# Building a minibinder along the edge of a TonB domain

A phenylalanine sits one residue from the end of this target's chain, closing a β-strand whose edge is open to a partner. Beside the strand lies a helix with small hydrophobic side chains, followed by a loop. The protein is a TonB C-terminal domain-containing protein from Photobacterium.

Target sequence: MRHFLIVLFIMFSVSACSSRQDECNTVNNCAAKVVNRIQQNLILEQDYYGKKAVVNLSLDNKSNLEYVEVVENNGGPSFEKAIIKAVSSTFPYEPLLTLSESEYSEFMDIKLTITPFK

Starting minibinder, 83 residues: SEAEREERLREAVRRVAREVLGEDVPEDVLNALVKQLSEPGTVEVTMEFASGRELRFRFNEGEGLTEEQFRARLEEAVRRALQ

Modelled complex:
Amino acid sequence: MRHFLIVLFIMFSVSACSSRQDECNTVNNCAAKVVNRIQQNLILEQDYYGKKAVVNLSLDNKSNLEYVEVVENNGGPSFEKAIIKAVSSTFPYEPLLTLSESEYSEFMDIKLTITPFK
Amino acid sequence: SEAEREERLREAVRRVAREVLGEDVPEDVLNALVKQLSEPGTVEVTMEFASGRELRFRFNEGEGLTEEQFRARLEEAVRRALQ
């Protein structure tokens, strides 16, 4: 009896404690979290400041990256590699899966314009 | 102070180079890397959805990193600087 009560309490506690860090509940809020993860994974070199890249990417229905393509880039090949690495390191991002089907569909095909500056 | 912060950064760069990469850092590479890391930039990202909706974001470089994330970025930055 005591063992079952402890197990149930632990299961409920874990669920309640974990939800806040993984929360995104609007398209805007989830987009901010995705972009923040991408910029956190993006390692910049001095040559990239003042440059611009445009990136197309798609996600499957489980937030896995299906493809990524840099379609504009005036910062050179290493900037492209850094961006692809940052985007690839960001997904899957499972908090997106809590969105409604219509909200999630907004993230299935997106274009990013990335402009580092000082 | 900024001098103390810079010295800690120099020590961190040298430590990563020795411990992780087994290399000494030339002084000119060290100076350039420390300067880069002491002057974080801004990243602007525009996200455009297929619907045509756009969202625009601006972050200070390195904003919100944990110590582990910062160390991982430092290791990569040192590796690139030494190649």
């Amino acid at each position: 009896m005591r063992h079952f009560l402890i197990v149930l309490f632990i299961m409920f506690s874990v669920s309640a404690c974990s939800s806040r860090q993984d929360e995104c509940n609007t398209v805007n809020n989830c987009a901010a979290k995705v972009v923040n993860r991408i910029q956190q994974n993006l390692i910049l070199e001095q040559d990239y400041y003042g440059k611009k890249a445009v990136v197309n990417l798609s996600l499957d229905n489980k937030s896995n990256l299906e493809y990524v393509e840099v379609v504009e880039n005036n910062g050179g090949p290493s900037f492209e590699k850094a961006i692809i690495k940052a985007v690839s390191s960001t997904f899957p991002y499972e908090p997106l899966l809590t969105l409604s089907e219509s909200e999630y569909s907004e993230f299935m095909d997106i274009k990013l314009t990335i402009t580092p500056f000082k | 102070s900024e001098a103390e912060r810079e010295e800690r950064l120099r020590e961190a760069v040298r430590r990563v180079a020795r411990e992780v990469l087994g290399e000494d850092v030339p002084e000119d590479v060290l100076n350039a890397l420390v300067k880069q890391l002491s002057e974080p930039g801004t990243v602007e990202v525009t996200m455009e959805f297929a619907s045509g909706r756009e969202l625009r974001f601006r972050f200070n470089e390195g904003e919100g990193l944990t110590e582990e994330q910062f160390r991982a970025r430092l290791e990569e930055a040192v590796r690139r600087a030494l190649q």

All structures and effects on binding here came from computation, with nothing measured in a lab.

The binder's first strand paired with target residues K111 to F117, its second strand lay against the target helix, and its third helix reached the loop around target I43. Each variant was built on, and compared with, the best design so far: the incumbent. Changed residues always belong to the binder.

## 1. E44→D

E44, in the first strand, made a backbone hydrogen bond with target T115. Shortening it was predicted to be neutral, and the starting design stayed. Aspartate kept that bond, which needs no particular side chain, and added contact with target F117 to no evident benefit.

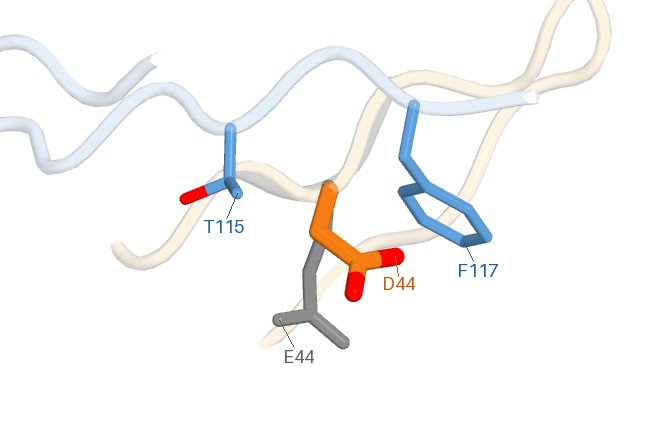
E44→D beside target T115 and F117, with the old side chain gray, the new one orange and target residues blue. Each close-up shows one of several predicted models, with close polar atoms joined by dashes; some don't hold up in repeat predictions, and the text doesn't count them.

## 2. T42→I

T42, also in the first strand, paired with the backbone of target F117 and leaned on that residue. The change was predicted to be neutral and was not kept. Isoleucine, β-branched like threonine and well suited to strands, reproduced both interactions.

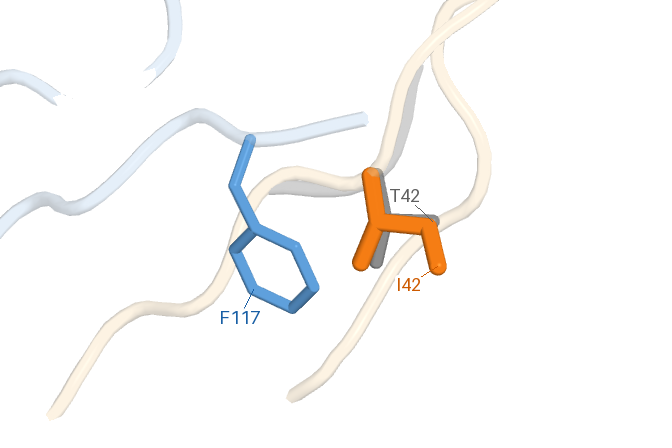
T42→I next to target F117.

## 3. E76→N

From the third helix, E76 rested against target I43. Asparagine brought no predicted gain or loss and was set aside. It left I43 and only grazed target Q40, suggesting that the glutamate's contact contributed little.

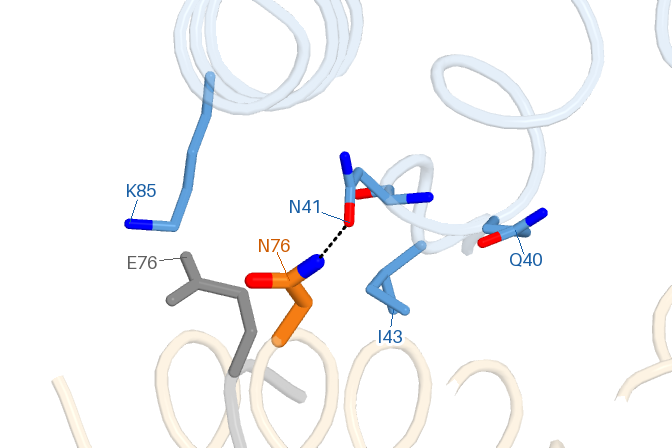
E76→N near target Q40, N41 and I43, with the old binder laid onto the new pose.

## 4. R73→H

R73, in the third helix, hydrogen-bonded to the backbone of target L42. Histidine was predicted to be beneficial, and this variant became the incumbent. H73 bonded to the backbone of target Q40 instead and lay against target I43. Its compact ring probably suited this loop by offering both a polar nitrogen and a flat face for a hydrophobic neighbor.

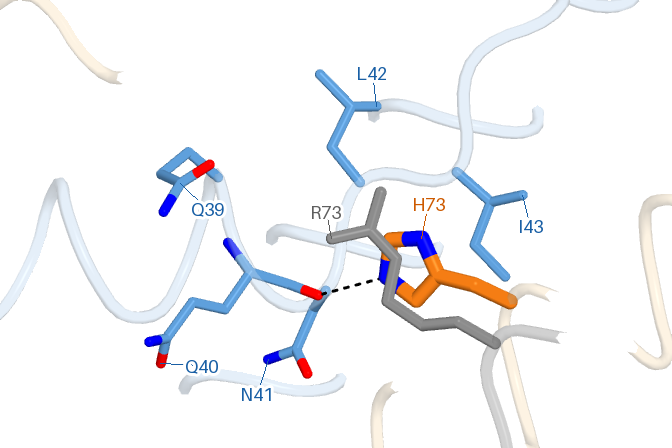
R73→H along the target loop from Q39 to I43.

## 5. T46→E

T46 paired its first-strand backbone with target T113. Glutamate was predicted to be neutral, so the incumbent stood. The pairing survived, and the new charge found no target partner.

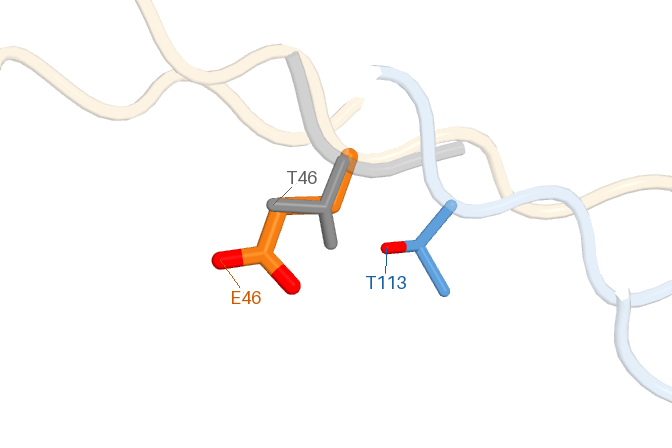
T46→E opposite target T113.

## 6. G41→D/F59→Q/E76→I/R80→H

Loop residue G41 brushed target Y49, F117 and K118, while second-strand F59 covered target V35, N36 and Q39. In the third helix, E76 met target I43 and R80 formed a salt bridge with target E45.

The set gave a large predicted loss and was dropped. D41 gained a hydrogen bond to target Y49 and a salt bridge to K118, and I76 still met I43. But Q59 and H80 scarcely reached the target, and binder Q36 and E39 lost their contacts. The missing aromatic cover and E45 salt bridge may have outweighed the additions.

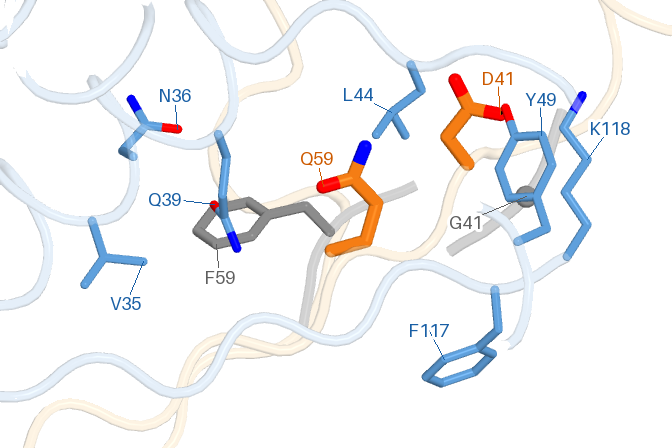
G41→D and F59→Q among target V35, N36, Q39, Y49 and K118.

## 7. E48→Q/R53→A/H73→F/R80→Y

First-strand E48 paired with target K111, and second-strand R53 touched target V27 and hydrogen-bonded to N28. H73 and R80 held the target loop.

This combination was predicted to be strongly deleterious and was discarded. No reliable binding arrangement emerged. Removing the side-chain polar bonds of R53, H73 and R80 together was a plausible cause, though no change could be singled out.

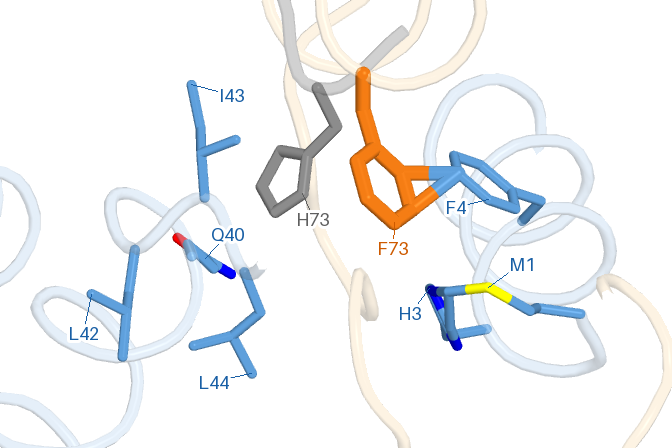
H73→F with target Q40, L42, I43 and L44.

## 8. E44→G/F49→W/F59→L/R80→N

F49, in the first strand, nestled among target V27, E106, F107 and I110. E44 paired with target T115, F59 covered the target helix, and R80 bridged to target E45.

A large predicted loss ruled the variant out, and its placement on the target was uncertain. Tryptophan may have crowded its niche, or glycine loosened the strand; the other changes could also have contributed.

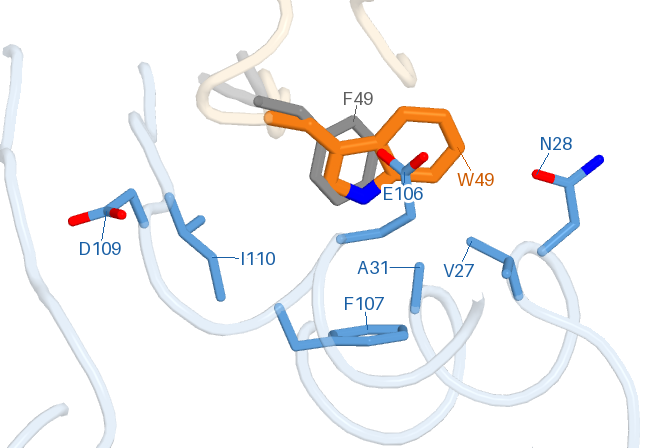
F49→W among target V27, E106, F107 and I110.

## 9. E63→I

E63, in the loop after the second strand, lightly touched target Q39 and Q40. Isoleucine was predicted to be deleterious and was rejected. It touched them just as lightly, and binder E61 gained contact with target Y49, so the contacts did not explain the loss. A hydrophobic, branched residue may have fitted this loop poorly.

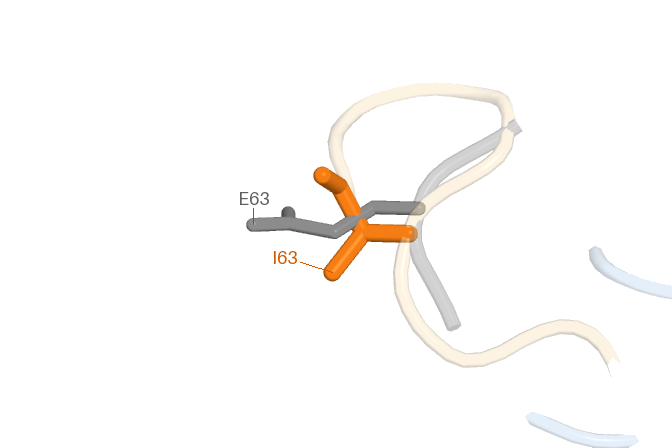
E63→I, with no target residue close enough to draw.

## 10. R15→E

R15, in the first helix, had no lasting contact with the target. Reversing its charge was predicted to be neutral and left the incumbent in place. Glutamate likewise stayed clear of the interface.

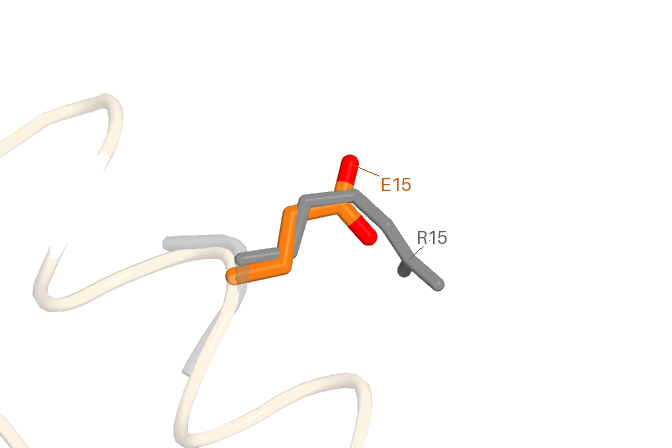
R15→E, with no target residue near enough to show.

## 11. P40→S/V45→A/L55→T/G64→V

First-strand V45 sat against target V35, L112 and I114, and second-strand L55 against target N28. In the loops, P40 skimmed target K118 and the backbone of G64 bonded to target Q40.

The predicted loss was large, no convincing complex formed, and the changes were abandoned. Alanine could have left a hydrophobic gap, and valine could have strained a turn made with glycine, but neither was tested alone.

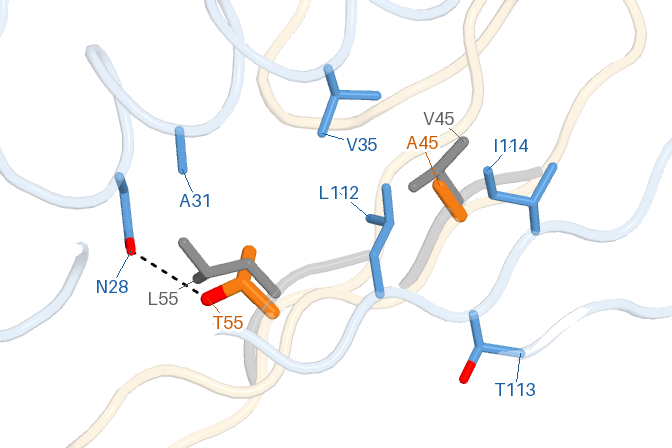
V45→A and L55→T facing target N28, V35, L112 and I114.

## 12. M47→I/F59→Y/E63→N/R80→A

M47 reached from the first strand to target A31, I110 and L112. F59 lay on the target helix, E63 grazed target Q39 and Q40, and R80 bridged to target E45.

Together the changes were predicted to be deleterious, and none was kept. I47 added contact with target V35, Y59 added hydrogen bonds to the backbone of target A32 and N36, and N63 remained peripheral. A80 lost the salt bridge, one possible reason the extra contacts did not pay off.

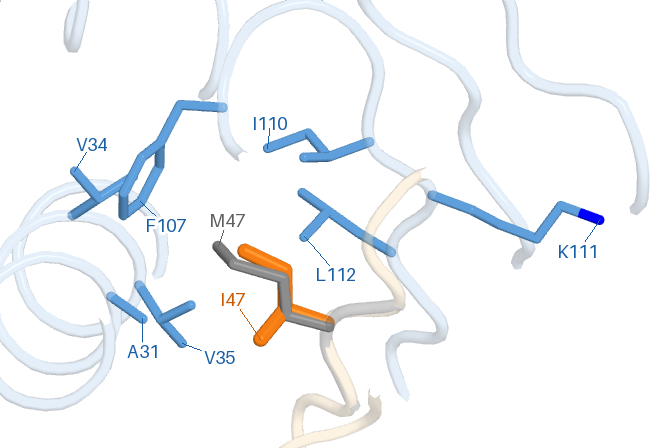
M47→I among target A31, V35, I110 and L112.

## 13. T42→I

This change returned, now alongside H73, with T42 still paired with and resting on target F117. Again it was predicted to be neutral and was not adopted. Isoleucine preserved both interactions, and a new contact between binder E61 and target Y49 made no apparent difference.

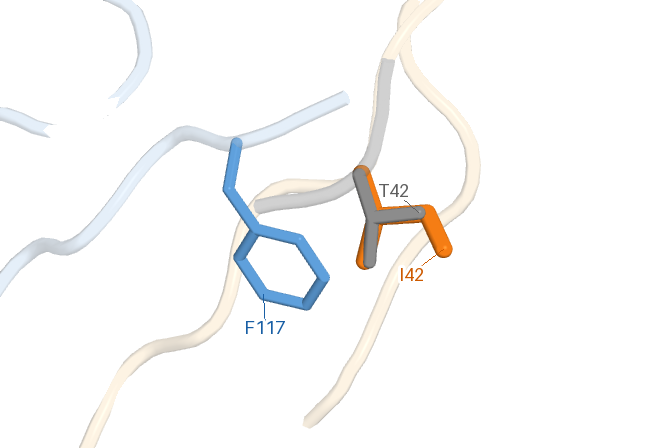
T42→I beside target F117.

## 14. V43→F/E44→Y/R53→T/E61→D

First-strand V43 lay loosely near target L44 and I114 to P116, and E44 paired with target T115. R53 hydrogen-bonded to target N28, and loop residue E61 to target Y49.

The result was a large predicted loss with no dependable docking position, so the incumbent remained. The aromatics may have crowded the strand, while the shorter T53 and D61 may have fallen short of their partners.

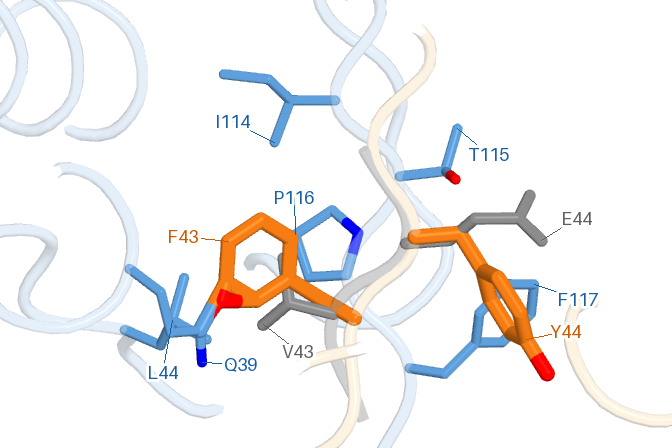
V43→F and E44→Y near target L44 and I114 to F117.

## 15. T42→I/T46→E/M47→L/E76→H

T42 and T46 paired with target F117 and T113. M47 contacted target A31, I110 and L112, and E76 rested on target I43.

A predicted gain made this the new incumbent, with all four changes carried forward. The strand pairing held, and L47 traded target A31 for V35 while keeping I110 and L112. H76 lay against target I43 and E45 and hydrogen-bonded to E45. Elsewhere, binder E61 gained contact with target Y49 and binder S51 lost its bond to target E106.

Since the first two changes had been neutral alone, L47 and H76 were the likelier contributors, though neither was isolated. Leucine could fill the hydrophobic groove with less flexibility than methionine, and histidine replaced a negative charge near an acidic target residue.

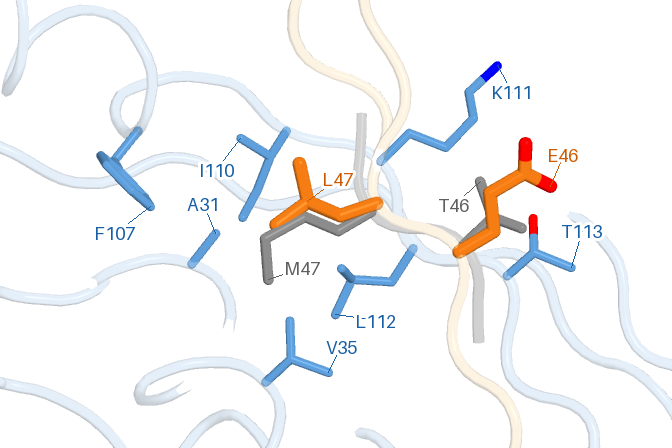
M47→L and T46→E by target A31, V35, I110, L112 and T113.

## 16. P40→E/I42→S/F57→L/E67→D

I42 paired with and leaned on target F117, and second-strand F57 spanned target A31, A32 and V35. Loop residue P40 and third-helix E67 had no persistent contacts.

The variant was predicted to be strongly deleterious and went no further. S42 retained its interactions, E40 grazed target K118, and D67 stayed clear. L57 no longer reached target A31, and binder Q36, E39 and V45 lost contacts while others formed along the first strand. The smaller side chain at 57, or a loop loosened without proline, may have shifted the fit.

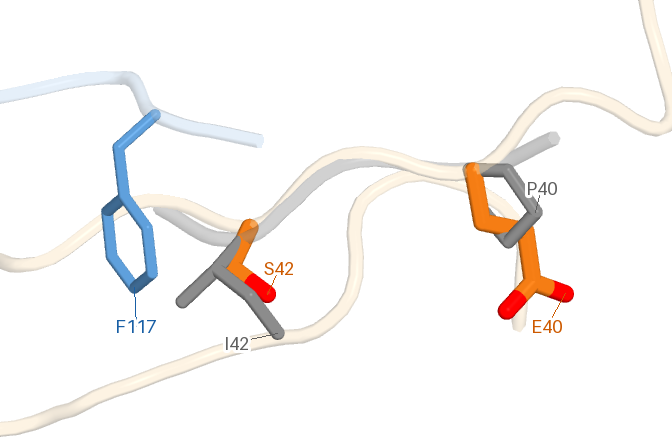
I42→S and P40→E, shown with target F117.

## 17. Q36→P/R53→T/G64→N/H73→R

Q36, in the second helix, rested on target Q46, and R53 hydrogen-bonded to target N28. G64 and H73 both bonded to target Q40, with H73 also against target I43.

This set was rejected with a large predicted loss. P36 hardly reached its partner, T53 lost the target, and N64 kept its backbone bond. R73 bonded to the backbone of target Q39, Q40 and L42 but gave up I43. That echoed the earlier preference for histidine, although a helix-breaking proline could also have done harm.

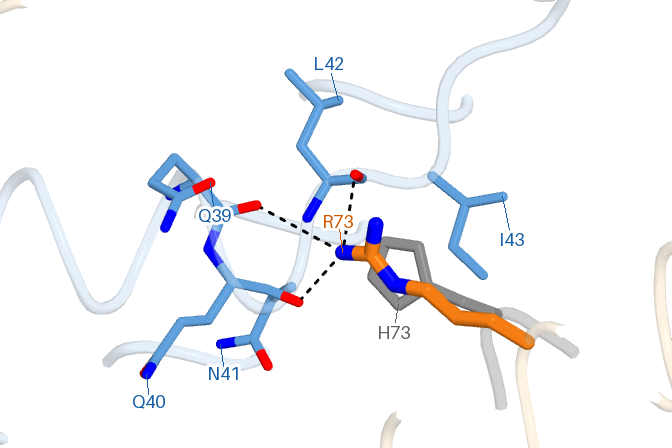
H73→R beside target Q39 through I43.

## 18. Q36→N/E46→A/E63→L/L65→Q

Q36 touched target Q46, and E46 paired with target T113. In the loop, E63 now made a backbone hydrogen bond to target Q40, and L65 lay against that same residue.

These changes were predicted to be strongly deleterious and were left behind. A46 kept its pairing and Q65 gained a backbone bond to Q40, but N36 made only glancing contacts and L63 lost the target. As with isoleucine earlier, a hydrophobic residue at 63 may have been unfavorable.

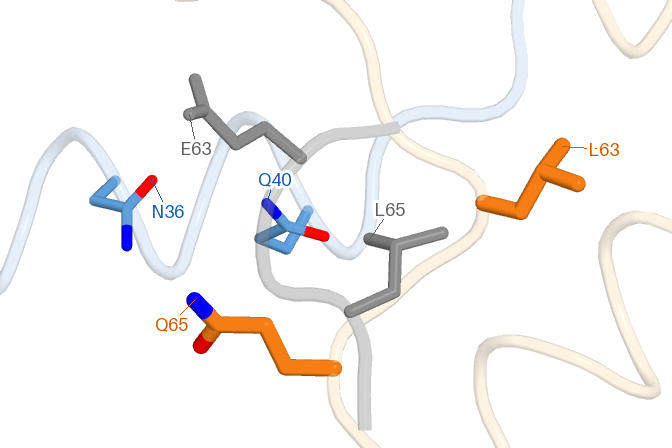
L65→Q and E63→L near target N36 and Q40.

## 19. E46→G

E46 met target T113 through its backbone. Removing the side chain was predicted to be neutral, and the incumbent was retained. Glycine kept the pairing, although binder V45 lost contact with target I114. The side chain at 46 appeared largely dispensable.

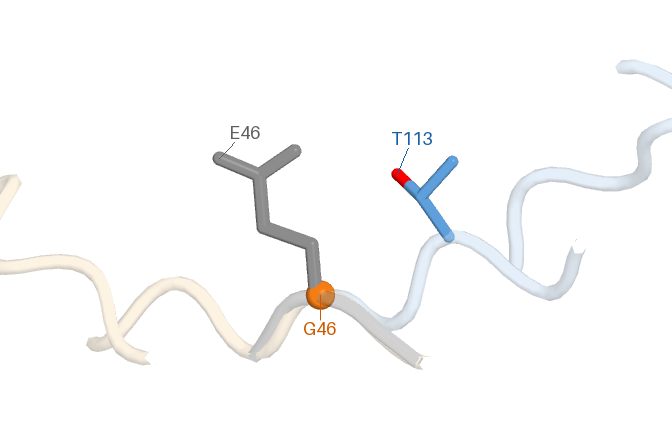
E46→G opposite target T113.

## What the predictions favor

The best design was variant 15, carrying T42→I/T46→E/M47→L/R73→H/E76→H. It showed a large predicted gain over the start, with a confidently modelled interface.

Final sequence: SEAEREERLREAVRRVAREVLGEDVPEDVLNALVKQLSEPGIVEVELEFASGRELRFRFNEGEGLTEEQFRAHLEHAVRRALQ

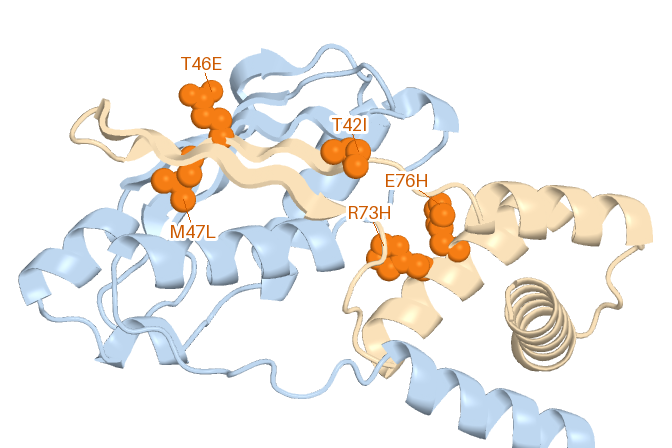
The final complex, with the target pale blue, the binder pale orange and side chains that differ from the start as orange spheres.

The predictions favor a binder strand paired with target K111, T113, T115 and F117. Binder positions 42, 44 and 46 worked mainly through their backbones and tolerated the single changes tried. Between that strand and the target helix, the favored design placed aliphatic V45 and L47 against target V35 and L112. Aromatic F49 met target V27, F107 and I110, while F57 and F59 covered the helix.

At the target loop, the predictions favor histidine at binder 73, combining a backbone hydrogen bond with packing on target I43. The best design also offered H76 and positively charged R80 to target E45, R53 to target N28, and E61 to target Y49.

They argue against isoleucine, and perhaps other hydrophobic residues, at binder 63. Shrinking V45, F57 or F59, or replacing R53 or R80, also looks risky, although those changes were only tried in combinations. New hydrogen bonds did not rescue variants that gave up these established contacts.